# Reshaping an antibody against a DUF3253 protein

The target was a small bacterial protein containing a DUF3253 domain. Its binding site combined two helical stretches with neighboring loops, a surface rich in charged side chains.

Target sequence: MTDPHAISATIDALLAERASGKTICPSEVARKLGGEAWRDLMQPVRDVAAERSDAGELEVTHRGEKVDPRNPGGPIRLGRPGGV

The binder was an antibody Fv, made of heavy and light variable domains.

Starting design: VH: EVQLVQSGAEVKKPGASVKVSCKASGYNFTKYRYHWVRQAPGQGLEWIGYINPYIGFITYARKFQGRVTMTADTSTSTVYMELSSLRSEDTAVYYCARDTSRRTRALSYWGQGTLVTVSS VL: DVQVTQSPSSLSASVGDRVTITCRSSQSLLFGGGQNRLSWYLHKPGKAPQLLIYEASNRASGVPDRFSGSGSGTDFTLTISSLQPEDFATYYCQQTYGVGGTFGQGTKVEIK

Co-folded model of the target and the binder:
């Protein structure tokens, strides 16, 4: 199983490559870690994102609005808190 | 009935390690996060870290990074905290606590505490 | 890291007194959705800590209504409207905004 801390570090690395206010999607994280098996990492990535969102370290949005990462109503984006 | 039951008191020498257990009962073990908090004599409460046993996510306070290891055993509904390279200032009562399920992150249930004494 | 500071460090009071304890954070604890990530605990020697207040103002289950919390952002207050014999204890605030959580240094409420 993929280490949830490797997922967390990958989220941070991808966001660090983005300008302030930019977001990433969970599949970018999964593809960076999982290569061709990336689809298997989609749920683990969402789980780590939810954990970090609960801790205030990560912002989860749908259509630009903050959502509950466990019941988002559609595709999500991961960003830095406060949109920075 | 929600319960957190901790292992018994320990006496250790400087440089040793201690591993404290916290067994959960009365609810779905993996739905919550488990925190460790200590209180040294004459001091306040000090947060050590937490573990989310469902996804295996672990976070330690910076002060304890490198000396603390937290693990969980879902088959026994038990979390563990191991503190290594013990010093006399690590003498404290160590508590496990469970946070609230609604993202409040308040520590709503606590174990009874485990006294760890470090002395030569 | 987020730091929280309590005031006073200790106080002496009599049964029936109104007691006020403050907690100040080094940064805002206001989380998305307008919720303040600040909790209050009661702690007696030989017993586990007890959650009193979560999200700055919500009483935990079974906590008497003489306990109330208020404040937002960086400044928070725990009030005990009429101190009872069982309320002589040490009280802690905890920020739960950042990773883990930081406790204040505690406020000891003693019998006058």
């Amino acid at each position: 199983m993929t280490d949830p801390h490797a997922i967390s570090a990958t989220i941070d690395a991808l966001l660090a490559e983005r300008a302030s206010g930019k977001t990433i999607c969970p599949s970018e994280v999964a593809r960076k870690l999982g290569g061709e098996a990336w689809r298997d990492l989609m749920q683990p990535v969402r789980d780590v994102a939810a954990e970090r969102s609960d801790a205030g370290e990560l912002e989860v949005t749908h259509r630009g609005e903050k959502v509950d990462p466990r019941n988002p109503g559609g595709p999500i984006r991961l960003g830095r808190p406060g949109g920075v | 009935e929600v319960q957190l039951v901790q292992s018994g008191a320990e006496v250790k020498k400087p440089g040793a390690s201690v591993k404290v257990s916290c067994k959960a009962s009365g609810y779905n073990f993996t739905k919550y996060r488990y925190h460790w908090v200590r209180q040294a004599p004459g001091q306040g409460l000090e947060w050590i870290g937490y573990i989310n046993p469902y996804i295996g996510f672990i976070t330690y306070a910076r002060k304890f990074q490198g000396r603390v290891t937290m693990t969980a055993d879902t088959s026994t509904s038990t979390v563990y905290m191991e503190l290594s390279s013990l010093r006399s200032e690590d003498t404290a009562v160590y508590y496990c606590a469970r946070d609230t399920s609604r993202r409040t992150r308040a520590l709503s249930y606590w174990g009874q505490g485990t006294l760890v004494t470090v002395s030569s | 890291d987020v730091q929280v500071t309590q005031s006073p460090s200790s106080l002496s009071a009599s049964v029936g007194d109104r007691v006020t304890i403050t907690c100040r954070s080094s940064q805002s604890l206001l989380f998305g959705g307008g919720q303040n990530r600040l909790s209050w605990y009661l702690h007696k020697p030989g017993k586990a800590p007890q959650l009193l207040i979560y999200e700055a103002s919500n009483r935990a289950s079974g906590v008497p209504d003489r306990f109330s919390g208020s404040g937002s952002g960086t400044d928070f207050t725990l009030t005990i409207s009429s101190l009872q014999p069982e309320d002589f204890a040490t009280y802690y605030c905890q920020q739960t905004y950042g990773v883990g959580g930081t406790f204040g240094q505690g406020t000891k409420v003693e019998i006058k």

Nothing was measured at the bench: all structures and effects on binding were computed predictions. Each round mutated the best design so far, the incumbent, and was compared with it. Binder residues carry H: or L: for the heavy or light chain and are numbered sequentially along each; target residues have no prefix.

## Round 1: H:Asn52 and L:Gly98

Proline in place of H:Asn52, together with phenylalanine in place of L:Gly98, was computed to be unfavorable. In CDR-H2, the asparagine had hydrogen-bonded to target Glu51, while the CDR-L3 glycine had grazed Ala55. The variant could not be placed reliably. Proline cannot donate that bond, and phenylalanine needs far more room than glycine, so either could have been responsible.

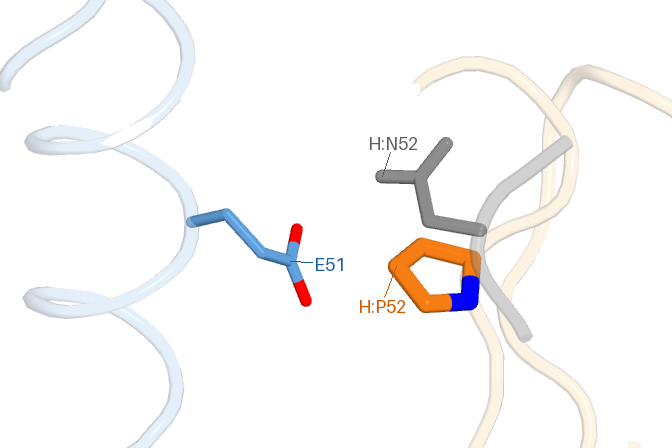
Proline in place of H:Asn52 near Glu51, with the old side chain gray, the new one orange and the target blue. Throughout, dashed lines are the polar contacts of just the one model drawn; some don't hold up in repeat predictions, and the text doesn't count them.

## Round 2: H:Phe57

Threonine in place of H:Phe57 was computed to be strongly unfavorable. This CDR-H2 ring had spanned both target helices, touching Pro4, His5 and Ser8 on one and Glu51 and Arg52 on the other. No dependable pose emerged with threonine, probably because a short, polar side chain could not cover that surface.

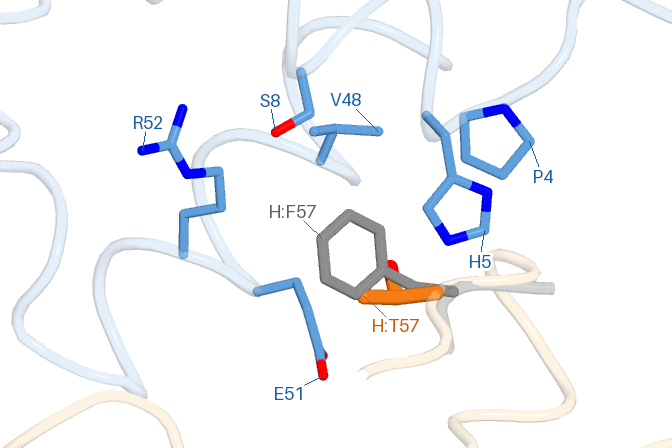
Threonine in place of H:Phe57, overlaid on the earlier pose beside target Pro4, His5, Glu51 and Arg52.

## Round 3: L:Phe31

In CDR-L1, tyrosine in place of L:Phe31 was computed to be roughly neutral, so the incumbent stayed. Phenylalanine had rested against target Gly56, whereas tyrosine hydrogen-bonded to Ser53. Trading packing for a polar contact apparently came out even.

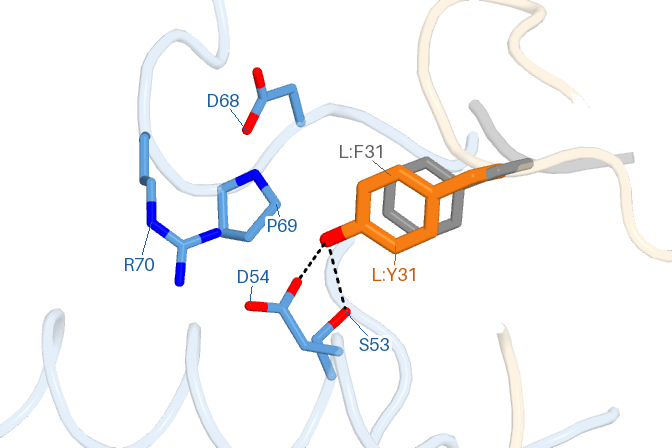
Tyrosine in place of L:Phe31 near target Ser53 and Asp54, with the old binder overlaid on the new pose.

## Round 4: H:Phe57

Leucine in place of H:Phe57 made little computed difference and was not kept. It retained the packing against His5 and Glu51 but lost Pro4, Ser8 and Arg52. Elsewhere, H:Arg102 came near the like-charged target Arg70. Set beside threonine, this suggested that the position needed hydrophobic bulk more than an aromatic ring.

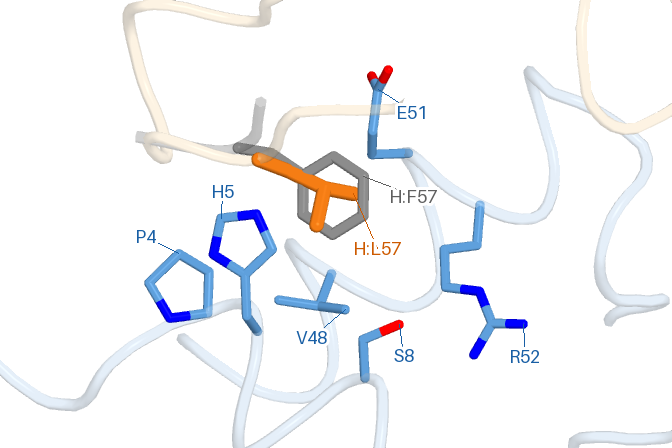
Leucine in place of H:Phe57 among target Pro4, His5, Ser8, Val48, Glu51 and Arg52.

## Round 5: H:Gly56

With alanine in place of H:Gly56, the computed effect was unfavorable. The glycine had only brushed Pro4 and His5, yet the variant had no trustworthy pose. Those faint contacts explained little; perhaps CDR-H2 relied on a backbone shape that glycine adopts most easily.

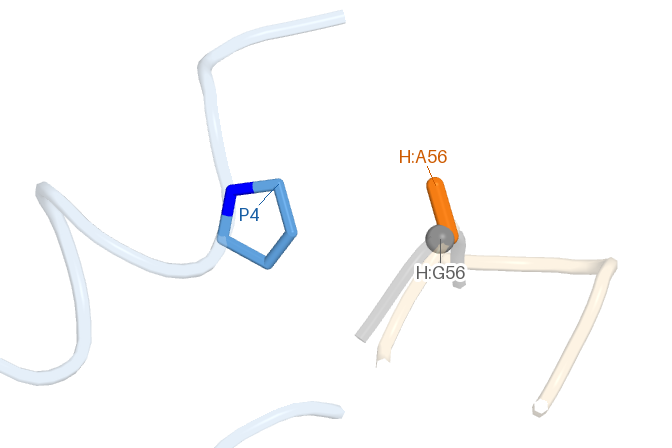
Alanine in place of H:Gly56 beside target Pro4.

## Round 6: L:Gly32

Valine in place of L:Gly32 was computed to be favorable and entered the incumbent. Glycine had scarcely reached target Lys66, but valine packed against it. Lysine has a long hydrocarbon stem beneath its charge, which plausibly suited a small hydrophobic partner in CDR-L1.

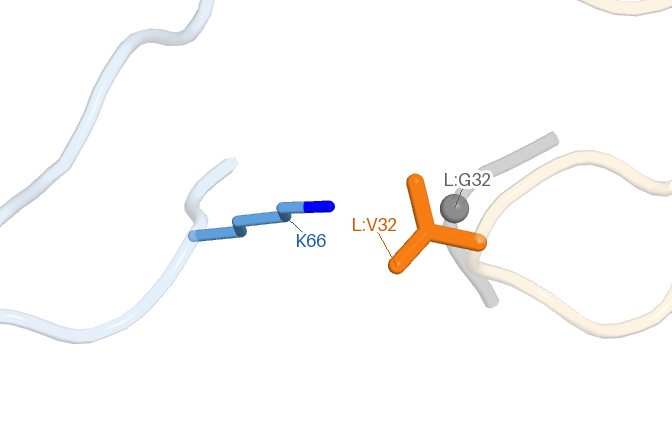
Valine in place of L:Gly32 beside target Lys66.

## Round 7: H:Ile55

The prediction for leucine in place of H:Ile55 was strongly unfavorable. From CDR-H2, isoleucine had nestled against Asp47, Val48 and Glu51, while leucine left the binder's placement uncertain. The two residues are equal in size and differ in where they branch, pointing to a requirement for shape.

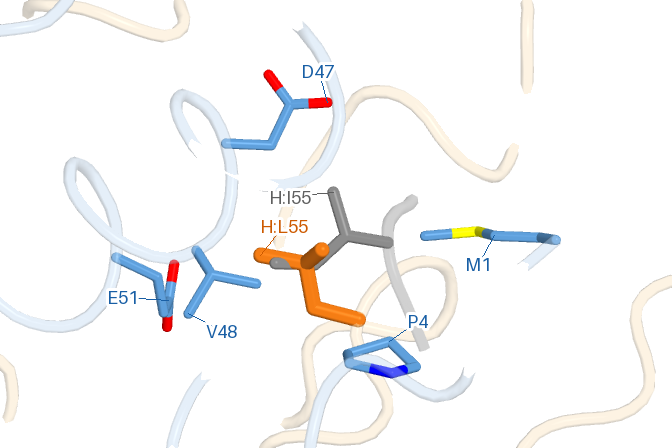
Leucine in place of H:Ile55 with target Met1, Pro4, Asp47, Val48 and Glu51.

## Round 8: H:Tyr54

Arginine in place of H:Tyr54 was computed to be favorable, giving a new incumbent. The CDR-H2 tyrosine had made no consistent target contact. Arginine just reached Asp47, while neighboring H:Ile55 lost its packing on Val48. Attraction between opposite charges was a reasonable explanation, although the direct contact was slight.

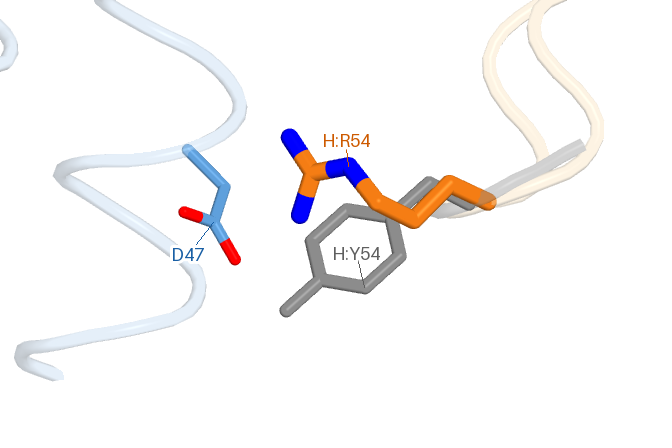
Arginine in place of H:Tyr54 near target Asp47.

## Round 9: H:Tyr50 and H:Ile55

Pairing phenylalanine in place of H:Tyr50 with leucine in place of H:Ile55 was computed to be highly unfavorable. The tyrosine, also in CDR-H2, had packed against and hydrogen-bonded to Glu51, and the isoleucine had touched Asp47 and Glu51. No reliable complex resulted. Losing the hydroxyl may have hurt, but leucine alone had already been damaging, so phenylalanine's share remained unknown.

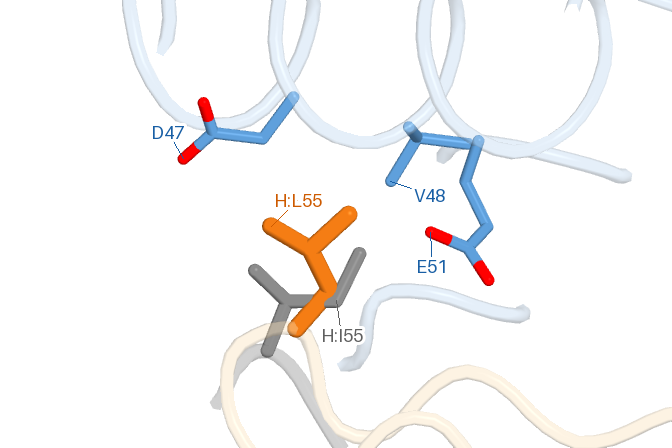
Leucine in place of H:Ile55, superimposed on the earlier pose with target Asp47, Val48 and Glu51.

## Round 10: H:Ile55

On its own, leucine in place of H:Ile55 was again computed to be strongly unfavorable. Packing against Asp47 and Glu51 gave way to an uncertain pose. The new arginine next door evidently did not make this position more forgiving.

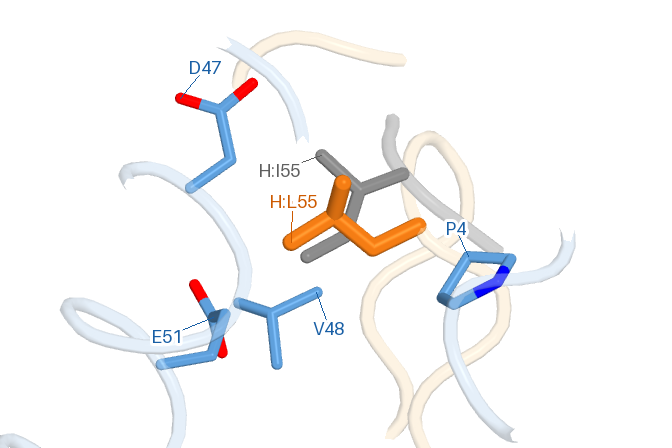
Leucine in place of H:Ile55 near target Pro4, Asp47, Val48 and Glu51.

## Round 11: H:Arg54 and H:Thr100

Tyrosine in place of H:Arg54 and leucine in place of H:Thr100 were jointly computed to be unfavorable. Restoring tyrosine removed the light touch on Asp47, and neither residue at the CDR-H3 position held a target contact. The result fitted a benefit from arginine, though leucine could also have contributed.

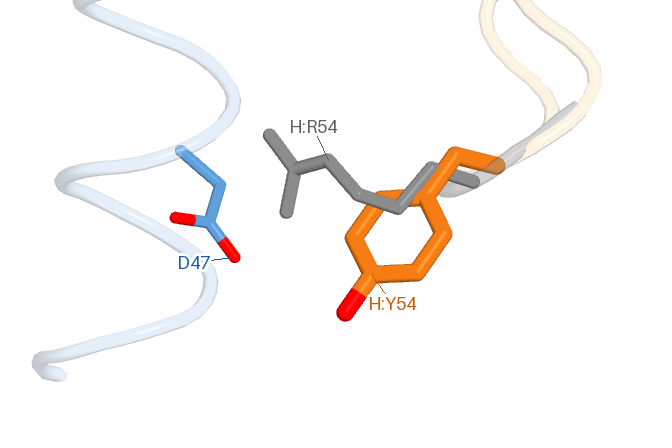
Tyrosine in place of H:Arg54 near target Asp47.

## Round 12: L:Val99

Alanine in place of L:Val99 was computed to be about neutral, leaving the incumbent unchanged. In CDR-L3, valine had packed against Glu57 and shared a backbone-to-backbone hydrogen bond with Ala55. Alanine only skimmed both residues, suggesting that these contacts added little overall.

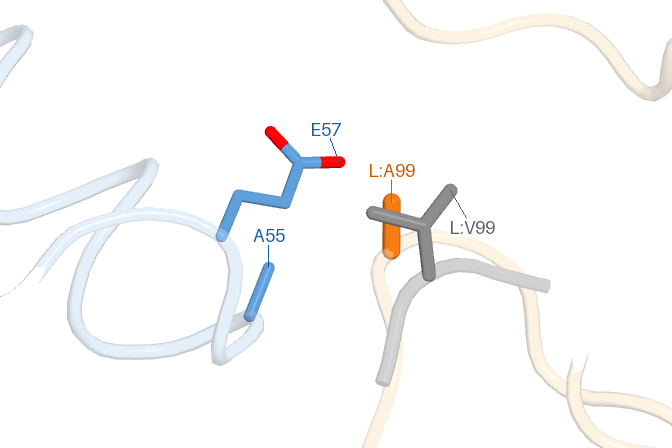
Alanine in place of L:Val99 beside target Ala55 and Glu57.

## Round 13: H:Arg54 and H:Phe57

Combining tyrosine in place of H:Arg54 with threonine in place of H:Phe57 was computed to be unfavorable. The binder shifted on the target. Where arginine had grazed Asp47, tyrosine now packed against Pro4 and made a backbone hydrogen bond to His5. Threonine kept only Arg52 of the ring's partners, adding packing and a hydrogen bond with Glu57.

Elsewhere, H:Tyr50 bonded to Glu57, H:Ile55 met Arg52 and L:Val32 met Val67. However, H:Arg33 in CDR-H1 lost its salt bridge to Asp54 and its packing against Glu51 and Asp54. The new contacts apparently did not repay those losses.

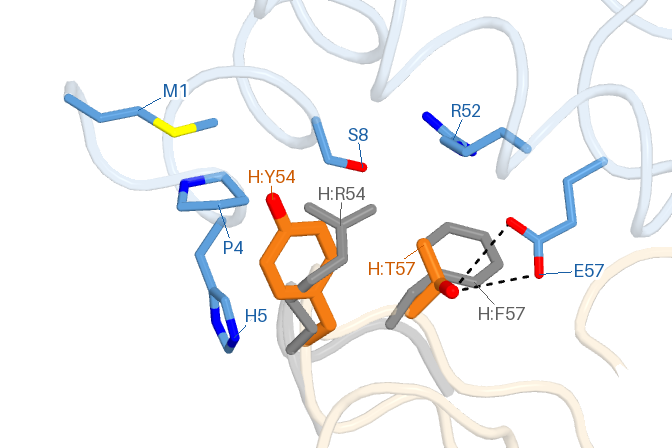
Threonine in place of H:Phe57 and tyrosine in place of H:Arg54 near target Pro4, His5, Arg52 and Glu57, with the old binder overlaid on the new pose.

## Round 14: L:Val99 and L:Gly101

Alanine in place of L:Val99 plus tryptophan in place of L:Gly101 was computed to be favorable, and both CDR-L3 mutations were carried forward. Alanine again loosened the contacts with Ala55 and Glu57, and tryptophan, like glycine, had no lasting contact with the target. H:Arg33 lost packing against Glu51 and Asp54, as did H:Phe57 against Ser8.

Because alanine alone had been neutral in the same incumbent, the gain seemed to come from tryptophan, by itself or with alanine. The contacts did not explain it, although a bulky ring might have steadied the binder internally.

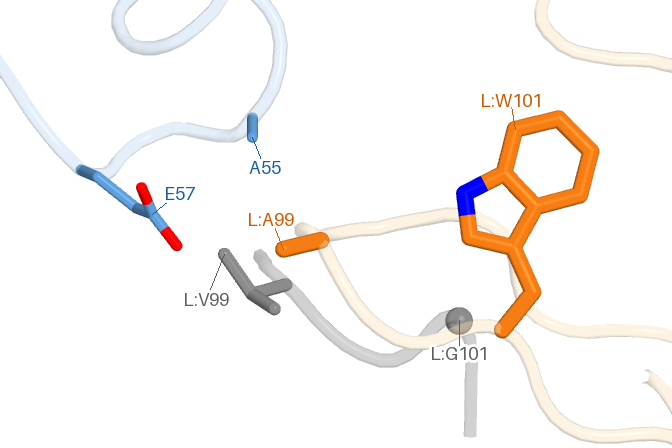
Alanine in place of L:Val99 and tryptophan in place of L:Gly101, with target Ala55 and Glu57.

## Round 15: H:Phe57

Revisited alone, threonine in place of H:Phe57 was computed to be highly unfavorable. The ring had covered His5, Val48, Glu51 and Arg52, whereas threonine packed only against Glu57. Target Glu51 also lost its salt bridge with H:Arg33 and its hydrogen bond from H:Tyr50. Separating H:Arg33 from the like-charged Arg70 did not compensate. The ring thus seemed to help hold the polar contacts in register.

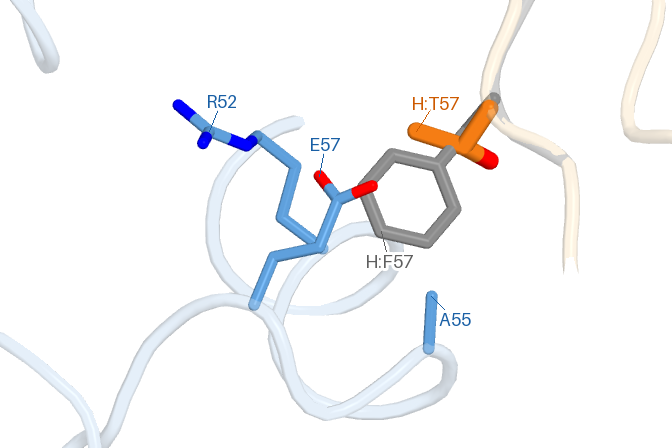
Threonine in place of H:Phe57 near target Arg52, Ala55 and Glu57, with the old binder superimposed on the new pose.

## Round 16: H:Ile55

Leucine in place of H:Ile55 was once more computed to be strongly unfavorable. Isoleucine now packed only against Asp47, yet replacing it still left no convincing pose. Its branching may therefore have mattered for the shape of CDR-H2 as well as for direct contact.

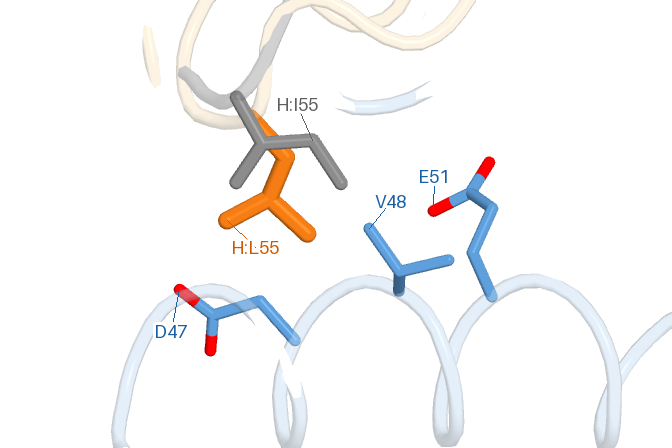
Leucine in place of H:Ile55, overlaid on the earlier pose beside target Asp47, Val48 and Glu51.

## What this target wanted

The best design came from round 14 and was computed to be far more favorable than the start. It carried arginine in place of H:Tyr54, valine in place of L:Gly32, alanine in place of L:Val99 and tryptophan in place of L:Gly101.

Final design: VH: EVQLVQSGAEVKKPGASVKVSCKASGYNFTKYRYHWVRQAPGQGLEWIGYINPRIGFITYARKFQGRVTMTADTSTSTVYMELSSLRSEDTAVYYCARDTSRRTRALSYWGQGTLVTVSS VL: DVQVTQSPSSLSASVGDRVTITCRSSQSLLFVGGQNRLSWYLHKPGKAPQLLIYEASNRASGVPDRFSGSGSGTDFTLTISSLQPEDFATYYCQQTYGAGWTFGQGTKVEIK

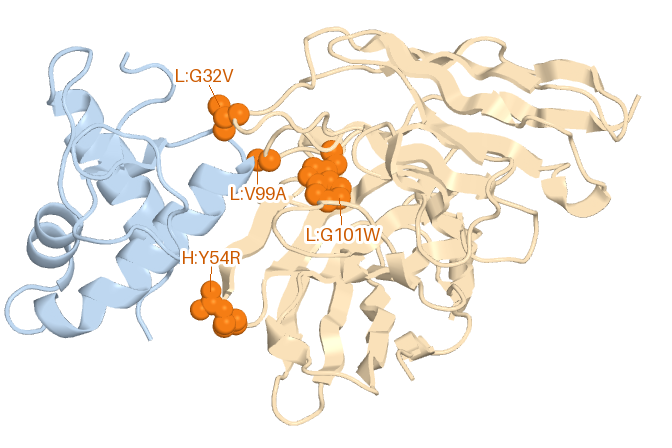
The final complex, with the target pale blue, the binder pale orange and side chains that differ from the start as orange spheres.

Its confidently predicted interface centered on target Glu51, which formed a salt bridge with H:Arg33 and hydrogen bonds with H:Tyr50 and H:Asn52. Further salt bridges joined H:Arg33 to Asp54, H:Arg54 to Asp47 and H:Arg103 to Asp68. The H:Ile58 backbone bonded to His5, and L:Arg37 to the backbone of Asp54. Both H:Arg33 and H:Arg102 remained near Arg70, a possible source of repulsion.

The predictions favored positive charges and hydrogen-bond donors facing the acidic helix, supported by well-fitted hydrophobic residues: isoleucine at H:55, phenylalanine or leucine at H:57, and valine at L:32. Phenylalanine and tyrosine served about equally at L:31, and tryptophan at L:101 was favored alongside alanine at L:99. They argued against leucine at H:55, alanine at H:56 and threonine at H:57. Removing the donors at H:50 or H:52 also looked risky, although neither was mutated alone.